# Reading a minibinder interface on a fungal phytocyanin domain

The surface we are looking at is made mostly of loops. It belongs to a phytocyanin domain-containing protein from the Aspergillaceae, and it offers two phenylalanines, a valine and a proline, with an aspartate on one side and a glutamine and a threonine on the other. A 64-residue minibinder covers it, chiefly with its second helix.

Here is the target: MRIAKCLLVPLAGLVAASNTTEVDVGEDGLTYSPDTLHLSAGDKVEFHFYPGNHSVVQAAFDSPCHPKNDTSIFSGFIATTSNENESSTVFTVTINDTDPIWFYCGQTGHCQAGMVGVINPP

And here is the starting binder: VKKYRKKPSLEEIKEIFKELGLDVNEQIAQNFRMYLYFGDFDGAIFYLKQYYSEEEVEKIMDKV

The two are predicted to dock like this:
Amino acid sequence: MRIAKCLLVPLAGLVAASNTTEVDVGEDGLTYSPDTLHLSAGDKVEFHFYPGNHSVVQAAFDSPCHPKNDTSIFSGFIATTSNENESSTVFTVTINDTDPIWFYCGQTGHCQAGMVGVINPP
Amino acid sequence: VKKYRKKPSLEEIKEIFKELGLDVNEQIAQNFRMYLYFGDFDGAIFYLKQYYSEEEVEKIMDKV
């Protein structure tokens, strides 16, 4: 008697298409819009920079306004002049898991003024 | 051969600017230090060129 093959083709249906979410950096003051995201592994975030001098820096969970480490997220400082509507520079992050990612603007004073955000808050 | 990476303190960076006769701007020094922290030397050079001449940037980078 031969064992019938179980077709596990339904596992191919678990491959989710990646989604891209846009975050506006500094469009309306010292803020990210949105400042809170709920994303899945494989999703992307595009940070779009507006007039000012802004950045995206990953924070340590227990050290607000401080970089997590020297290999974590850092966009650089994107200076966008007031005669631009939006910088041509876009910073893209790919989400590898659903662990929380705390982020802030590293420009002096911006994080202290509340320019912070989170991907996948606990 | 890998480039030597240095993570200077903010005070060390301010001293480099003073030694070169450049204005010491706290925000520029802190932002430059952030690039160095992440080992992004190309980003550091590009950032400084917004405020200093190419010759000045070369002198700054020679001291890092």
């Amino acid at each position: 008697m031969r064992i019938a093959k179980c077709l596990l083709v339904p596992l191919a249906g678990l491959v989710a298409a990646s989604n891209t979410t846009e975050v506006d950096v500094g469009e309306d003051g010292l803020t990210y819009s949105p400042d809170t995201l709920h994303l899945s592994a494989g999703d992307k975030v595009e940070f779009h920079f507006y007039p000012g001098n802004h950045s995206v820096v990953q924070a340590a969970f227990d050290s607000p306004c401080h970089p997590k480490n020297d290999t974590s997220i850092f966009s650089g400082f994107i200076a966008t002049t007031s005669n631009e509507n939006e910088s041509s520079t876009v910073f893209t992050v790919t989400i590898n898991d659903t662990d929380p990612i705390w982020f802030y603007c590293g420009q002096t004073g911006h994080c202290q003024a509340g320019m912070v955000g989170v991907i996948n808050p606990p | 051969v890998k480039k030597y990476r240095k993570k200077p303190s903010l005070e060390e960076i301010k001293e480099i600017f003073k030694e070169l006769g450049l204005d010491v701007n706290e925000q520029i020094a802190q932002n430059f230090r952030m690039y160095l922290y992440f080992g992004d030397f190309d980003g550091a050079i590009f950032y400084l060129k917004q405020y200093y001449s190419e010759e000045e940037v070369e002198k700054i980078m020679d001291k890092v």

All the structures and effects on binding are calculated, and only experiments could confirm them. Each round makes substitutions in the parent, the best design up to that point, and is judged against it.

## The face of the second helix

We begin with three binder substitutions: asparagine 31 to leucine, methionine 34 to phenylalanine and phenylalanine 38 to tyrosine. Together they are predicted to impair binding severely. In the parent, Met34 and Phe38 share the target's Pro67 and Phe74, while Asn31 meets its Phe77 and Gln107. The variant has no reliable placement on the target. Crowding of this greasy patch is one possible cause, and we keep the starting design.

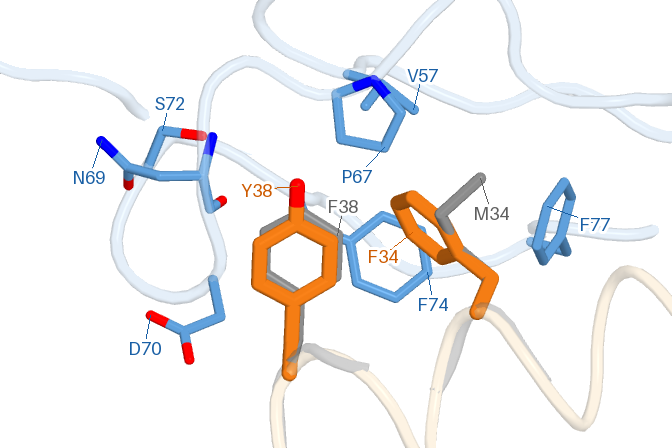
Methionine 34 to phenylalanine and phenylalanine 38 to tyrosine, overlaid on the parent's pose near Pro67, Phe74 and Phe77, with old side chains gray, new ones orange and target residues blue. Throughout, dashed lines are the polar contacts of just the one model drawn; the text counts only contacts that most of the models share.

Round two combines glutamine 27 to glutamate, asparagine 31 to leucine and tyrosine 37 to phenylalanine, and is expected to enhance affinity greatly. Glu27 keeps the hydrogen bond to the target's Gln107. Leu31 gives up its own bond to that glutamine and lies against both it and Phe77. Phe37 retains the tyrosine's contacts with the target's Pro67, Asn69 and Asp70. A less polar face may suit this surface, though the credit belongs to the trio. This becomes the parent, and it suggests that Leu31 alone does not explain round one.

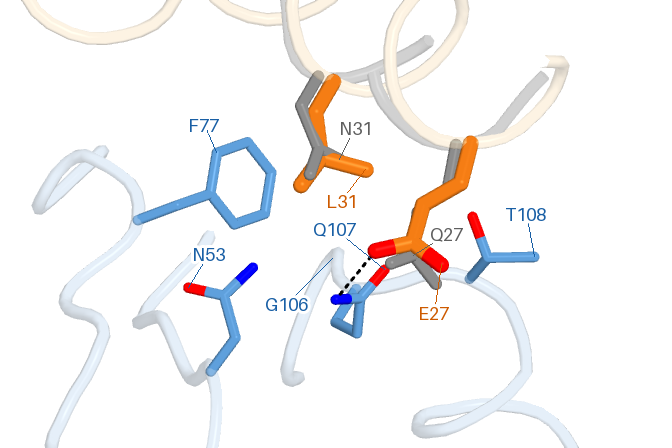
Asparagine 31 to leucine and glutamine 27 to glutamate, beside the target's Phe77, Gln107 and Thr108.

Next come lysine 2 to glutamate, glutamate 27 to tyrosine and aspartate 40 to asparagine, which are predicted to diminish binding sharply. The binder's Lys2 has no lasting contact and its Asp40 only grazes the target's Phe74. That makes the replacement of Glu27, the partner of Gln107, the natural suspect, but there is no dependable model of the complex to check. The parent stands.

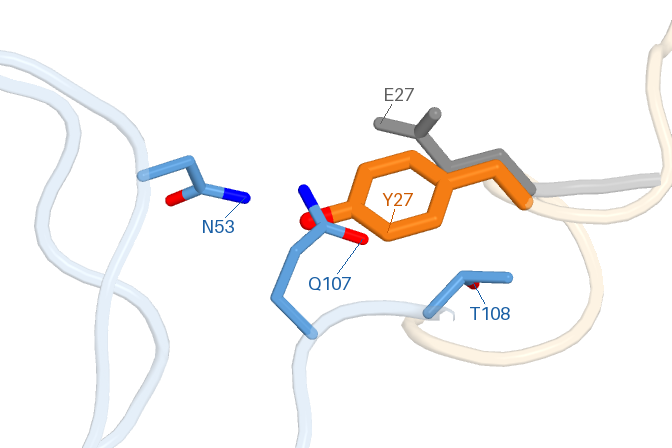
Glutamate 27 to tyrosine, overlaid on the parent's pose near the target's Asn53, Gln107 and Thr108.

In round four, lysine 7 to tyrosine, glutamine 30 to tyrosine and tyrosine 35 to leucine are predicted to be very harmful, and we drop them. Each replaces a residue with a polar link to the target: Lys7 forms a salt bridge with Asp70, Gln30 a hydrogen bond with Thr108, and Tyr35 another with the backbone of Phe77. The variant's position becomes uncertain, and we cannot separate the three effects.

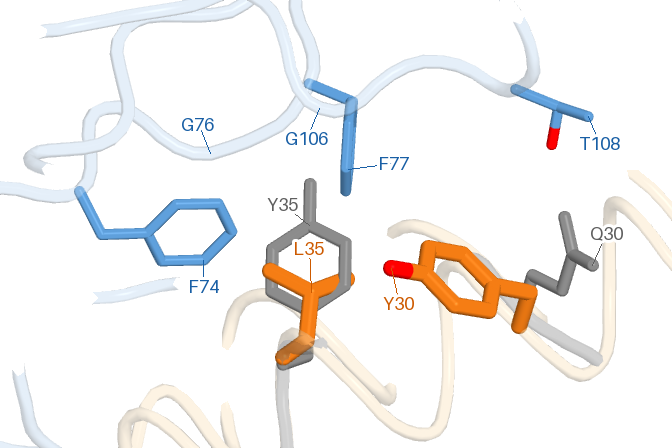
Glutamine 30 to tyrosine and tyrosine 35 to leucine, overlaid on the parent's pose near the target's Phe74, Phe77 and Thr108.

Now take phenylalanine 37 to methionine with phenylalanine 38 to methionine. The pair is expected to reduce affinity greatly. The parent's rings flank the target's Pro67 and Asp70, with Phe38 also reaching Val57 and Phe74. Methionine is hydrophobic too, but it is flexible and lacks a flat face, which may be why no convincing complex emerges. Both rings stay.

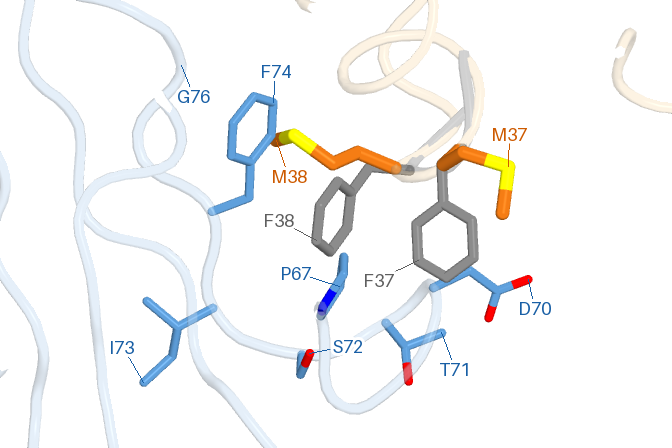
Phenylalanines 37 and 38 to methionine, overlaid on the parent's pose near the target's Pro67, Asp70 and Phe74.

## The third helix and the tail

Round six brings tyrosine 51 to histidine, in the binder's third helix, and valine 64 to isoleucine, at its C terminus. These are predicted to improve binding, and both are carried forward. Neither position holds a steady contact with the target, before or after. Elsewhere, the binder's Lys6 comes to rest against the target's Asp70. The effect may be indirect, since the substituted residues' contacts do not explain it.

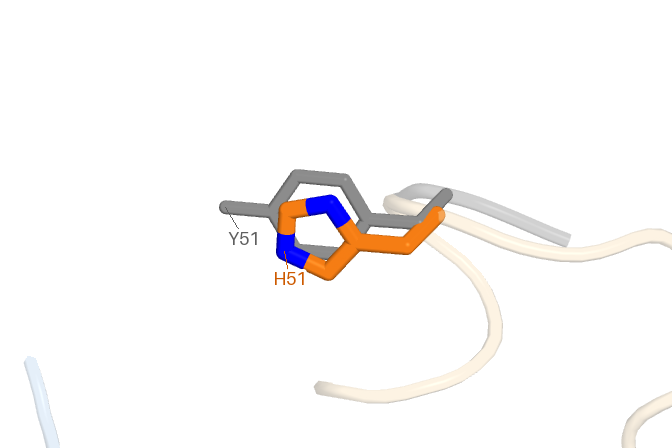
Tyrosine 51 to histidine, with no target residue near enough to draw.

## Around the target's Phe74 and Phe77

Leucine 31 to lysine, methionine 34 to glutamate and phenylalanine 38 to arginine follow, and the set is predicted to impair binding heavily. The original side chains cover the target's Val57, Pro67, Phe74 and Phe77. Burying charges there would mean stripping away their water with little in return, a plausible reason why the variant finds no clear place on the target. We discard it.

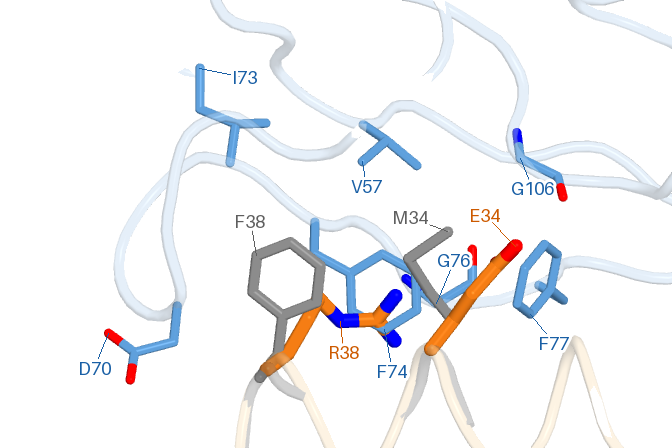
Phenylalanine 38 to arginine and methionine 34 to glutamate, overlaid on the parent's pose near the target's Val57, Phe74 and Phe77.

With lysine 6 to arginine, tyrosine 35 to isoleucine and phenylalanine 37 to methionine, binding is predicted to diminish greatly, so the parent is unchanged. Arginine keeps the charge that lets Lys6 form a salt bridge with the target's Asp70. The other substitutions remove rings, one from the target's Phe74, Gly76 and Phe77, the other from around its Pro67. Those look like the bigger losses, though the modelled complex is too uncertain to tell.

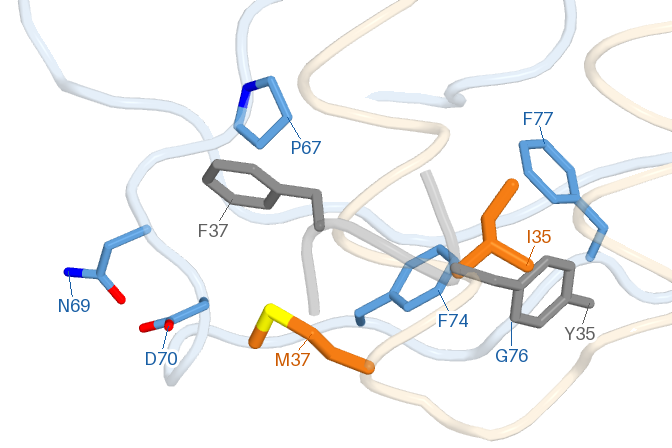
Tyrosine 35 to isoleucine and phenylalanine 37 to methionine, near the target's Pro67, Asp70, Phe74 and Phe77.

Round nine makes a single substitution, leucine 31 to arginine, and it is expected to reduce affinity substantially. Locally, things look reasonable: the arginine still touches the target's Phe77 and forms a hydrogen bond with Gln107. But the binder's Lys6 loses its salt bridge with Asp70, and Glu27 no longer nestles against Gln107. Perhaps the long, charged side chain shifts the whole binder. Notice that a new hydrogen bond need not be a net gain. We keep leucine.

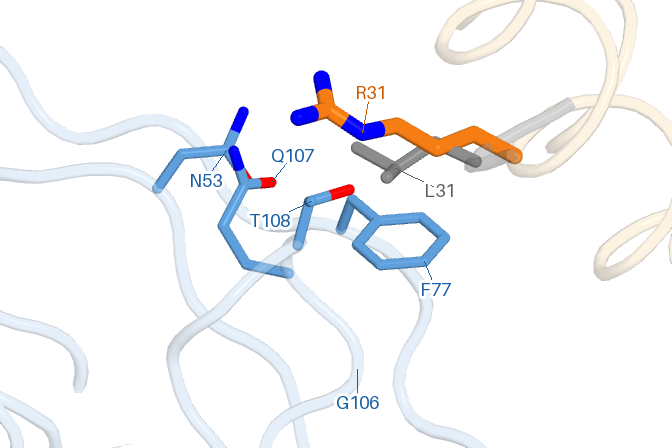
Leucine 31 to arginine, beside the target's Asn53, Phe77 and Gln107.

## The binder's N-terminal loop

Proline 8 to isoleucine, also on its own, is predicted to boost binding, and this variant takes over as parent. Neither side chain makes a persistent contact with the target, yet the binder's Met34 now reaches the target's Val57. Replacing proline frees the backbone and might let the binder settle differently, but that is conjecture.

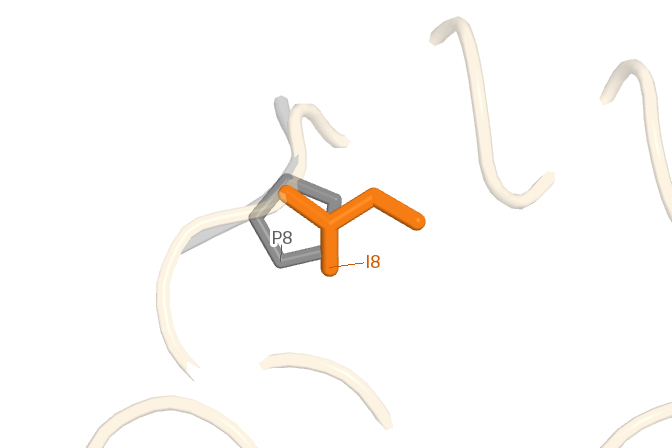
Proline 8 to isoleucine, with no target residue close enough to show.

## From Pro67 across to Gln107

Round eleven tries glutamine 30 to tyrosine, phenylalanine 37 to arginine and phenylalanine 38 to asparagine. The predicted harm to binding is large. Both rings around the target's Pro67 give way to polar groups, and the partner of its Thr108 is replaced too. Arginine might seem a match for the target's Asp70, but no trustworthy arrangement emerges, and we move on without these changes.

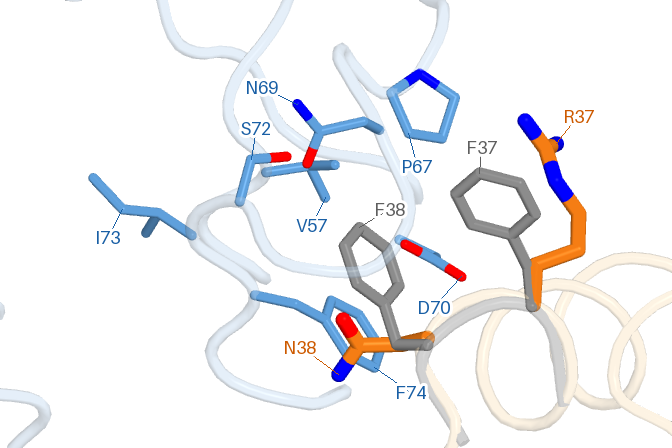
Phenylalanine 38 to asparagine and phenylalanine 37 to arginine, overlaid on the parent's pose near the target's Val57, Pro67 and Asp70.

Then we have glutamate 27 to tyrosine with tyrosine 35 to phenylalanine, predicted to impair binding strongly and likewise set aside. Glu27 by now touches the target's Thr108 as well as bonding to Gln107. Phenylalanine at 35 keeps the ring but sheds the hydroxyl, the likely link to the backbone of Phe77. Either change could account for the unresolved binding mode.

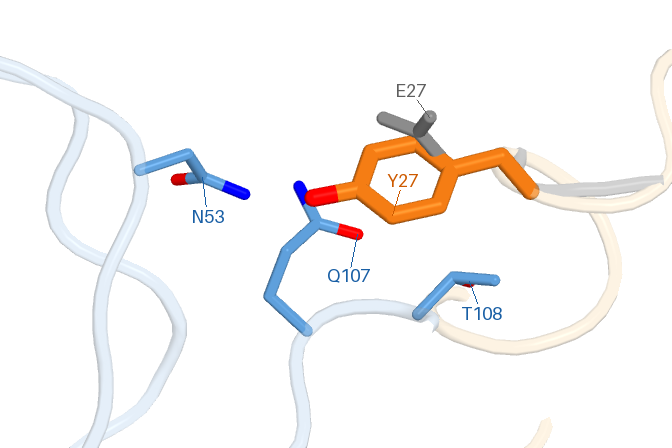
Glutamate 27 to tyrosine, overlaid on the parent's pose beside the target's Gln107 and Thr108.

What about phenylalanine 38 to leucine alone? Affinity is expected to fall steeply. Phe38 spans the target's Val57, Pro67, Asp70 and Phe74, and with leucine the model cannot seat the binder with any certainty. Hydrophobicity by itself seems insufficient, so the ring's size and shape probably matter. Phe38 stays.

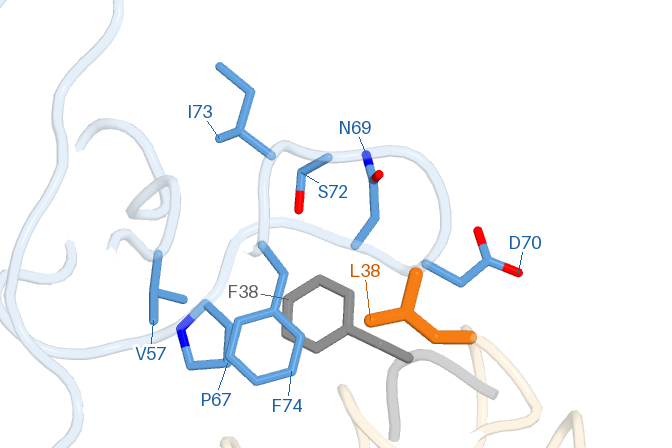
Phenylalanine 38 to leucine, among the target's Val57, Pro67, Asp70 and Phe74.

Next door, phenylalanine 37 to leucine is predicted to be highly harmful as well. Phe37 lies along the target's Pro67, Asn69 and Asp70, and the leucine variant has no well-defined position. Aromatic rings often stack favorably on proline, which would fit both tyrosine and phenylalanine making these contacts. We retain Phe37.

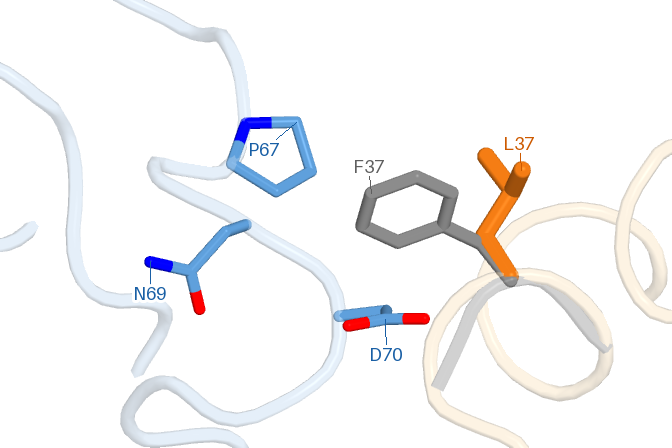
Phenylalanine 37 to leucine, overlaid on the parent's pose by the target's Pro67, Asn69 and Asp70.

## The edges at Asp70 and Gln107

Round fifteen pairs lysine 6 to arginine with glutamate 27 to methionine, and is predicted to diminish binding markedly. Arginine could in principle still pair with the target's Asp70, whereas methionine is a poor hydrogen-bond partner for its Gln107. With no credible complex to inspect, the cause remains open, and the parent stays.

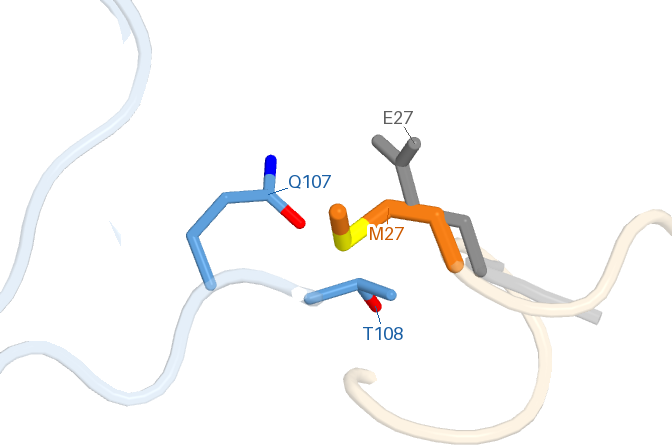
Glutamate 27 to methionine, overlaid on the parent's pose near the target's Gln107 and Thr108.

Glutamate 27 to methionine, now by itself, is expected to reduce affinity greatly too. The binder's placement is again doubtful, so we need not invoke Arg6 to explain the previous round. Methionine has roughly glutamate's reach without its polar tip. Since the original glutamine also bonds to the target's Gln107, that hydrogen bond is a likely reason. Glu27 remains.

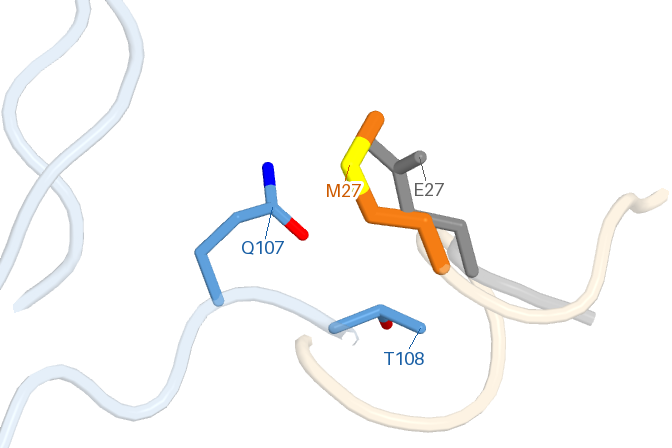
The lone substitution of glutamate 27 to methionine, overlaid on the parent's pose by the target's Gln107 and Thr108.

Glutamate 27 to asparagine, glutamine 30 to methionine and leucine 31 to phenylalanine are together predicted to impair binding badly. Asparagine may be too short to reach the target's Gln107, methionine lacks the amide that bonds to Thr108, and phenylalanine may crowd Phe77. The variant's geometry is too unsure to decide among these, and we keep none.

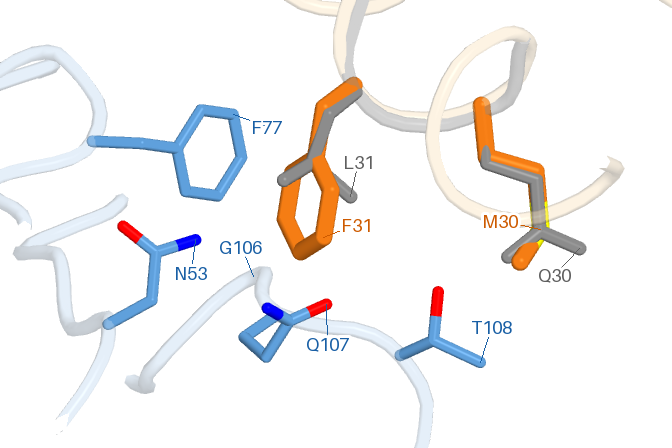
Leucine 31 to phenylalanine and glutamine 30 to methionine, overlaid on the parent's pose near the target's Phe77, Gln107 and Thr108.

## Along the target's Gly76

In round eighteen, tyrosine 35 to tryptophan is predicted to do great harm to binding. Tyr35 lies over the target's Phe74, Gly76 and Phe77 and bonds to the backbone of Phe77. Tryptophan is aromatic and can donate a hydrogen bond, but it is bulkier and its donor sits elsewhere. That mismatch may be why no firm pose appears. We hold on to tyrosine.

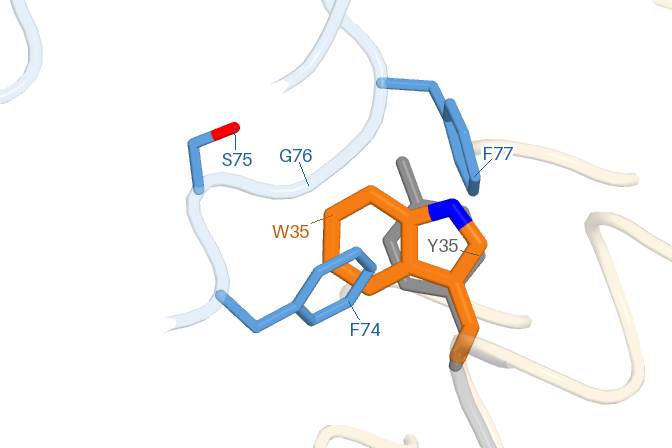
Tyrosine 35 to tryptophan, overlaid on the parent's pose near the target's Phe74, Gly76 and Phe77.

Tyrosine 35 to valine with phenylalanine 37 to tyrosine is expected to reduce affinity sharply, leaving the parent in place. The complex cannot be modelled reliably. Tyr37 already meets the target's Pro67 in the starting design, so suspicion falls more on valine, which offers Phe77 neither ring nor hydroxyl, although this round does not isolate it.

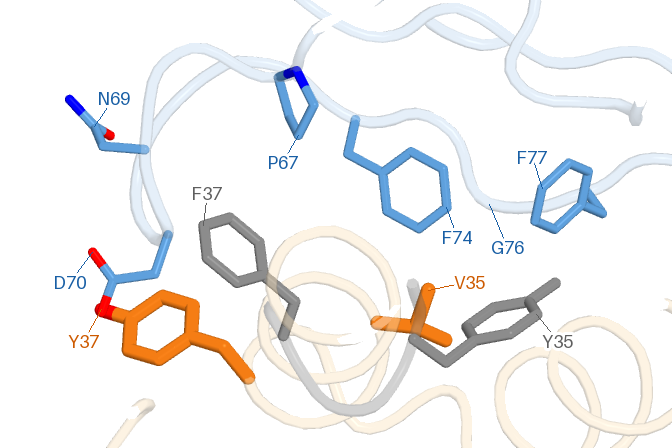
Tyrosine 35 to valine and phenylalanine 37 to tyrosine, near the target's Pro67, Asp70, Phe74 and Phe77.

## What this surface asks for

The best design overall comes from round ten: VKKYRKKISLEEIKEIFKELGLDVNEEIAQLFRMYLFFGDFDGAIFYLKQHYSEEEVEKIMDKI

It carries Ile8, Glu27, Leu31, Phe37, His51 and Ile64. Its interface is modelled with confidence, and it is predicted to bind far better than the start.

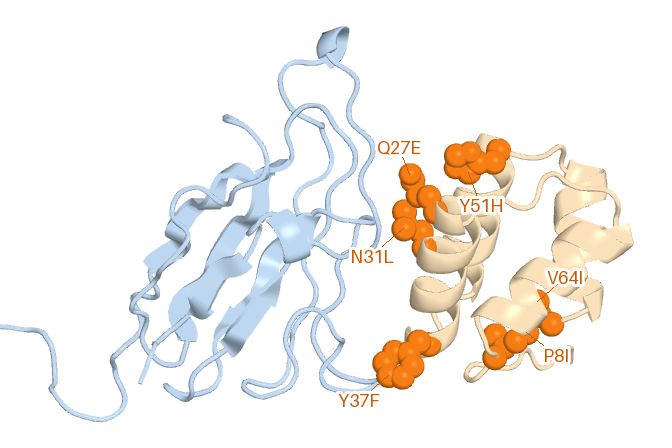
The final complex, with the target pale blue, the binder pale orange and side chains that differ from the start as orange spheres.

The predictions favor a helix with a hydrophobic center and polar edges. On the binder, that means phenylalanines at 37 and 38 around the target's Pro67, and tyrosine at 35 to cover Gly76 and bond to the backbone of Phe77. Leu31 and Met34 complete the cover of Phe77, though Met34 is never varied alone. At the edges, they favor a long hydrogen-bonding side chain at 27 for the target's Gln107. The bond from Gln30 to Thr108 and the salt bridge from Lys6 to Asp70 are also present, with their individual worth untested.

The predictions argue against charges in the center, leucine in place of either phenylalanine, tryptophan at 35 and methionine at 27. Even conservative substitutions on this face can be costly, while positions away from it, such as 8, can offer predicted gains.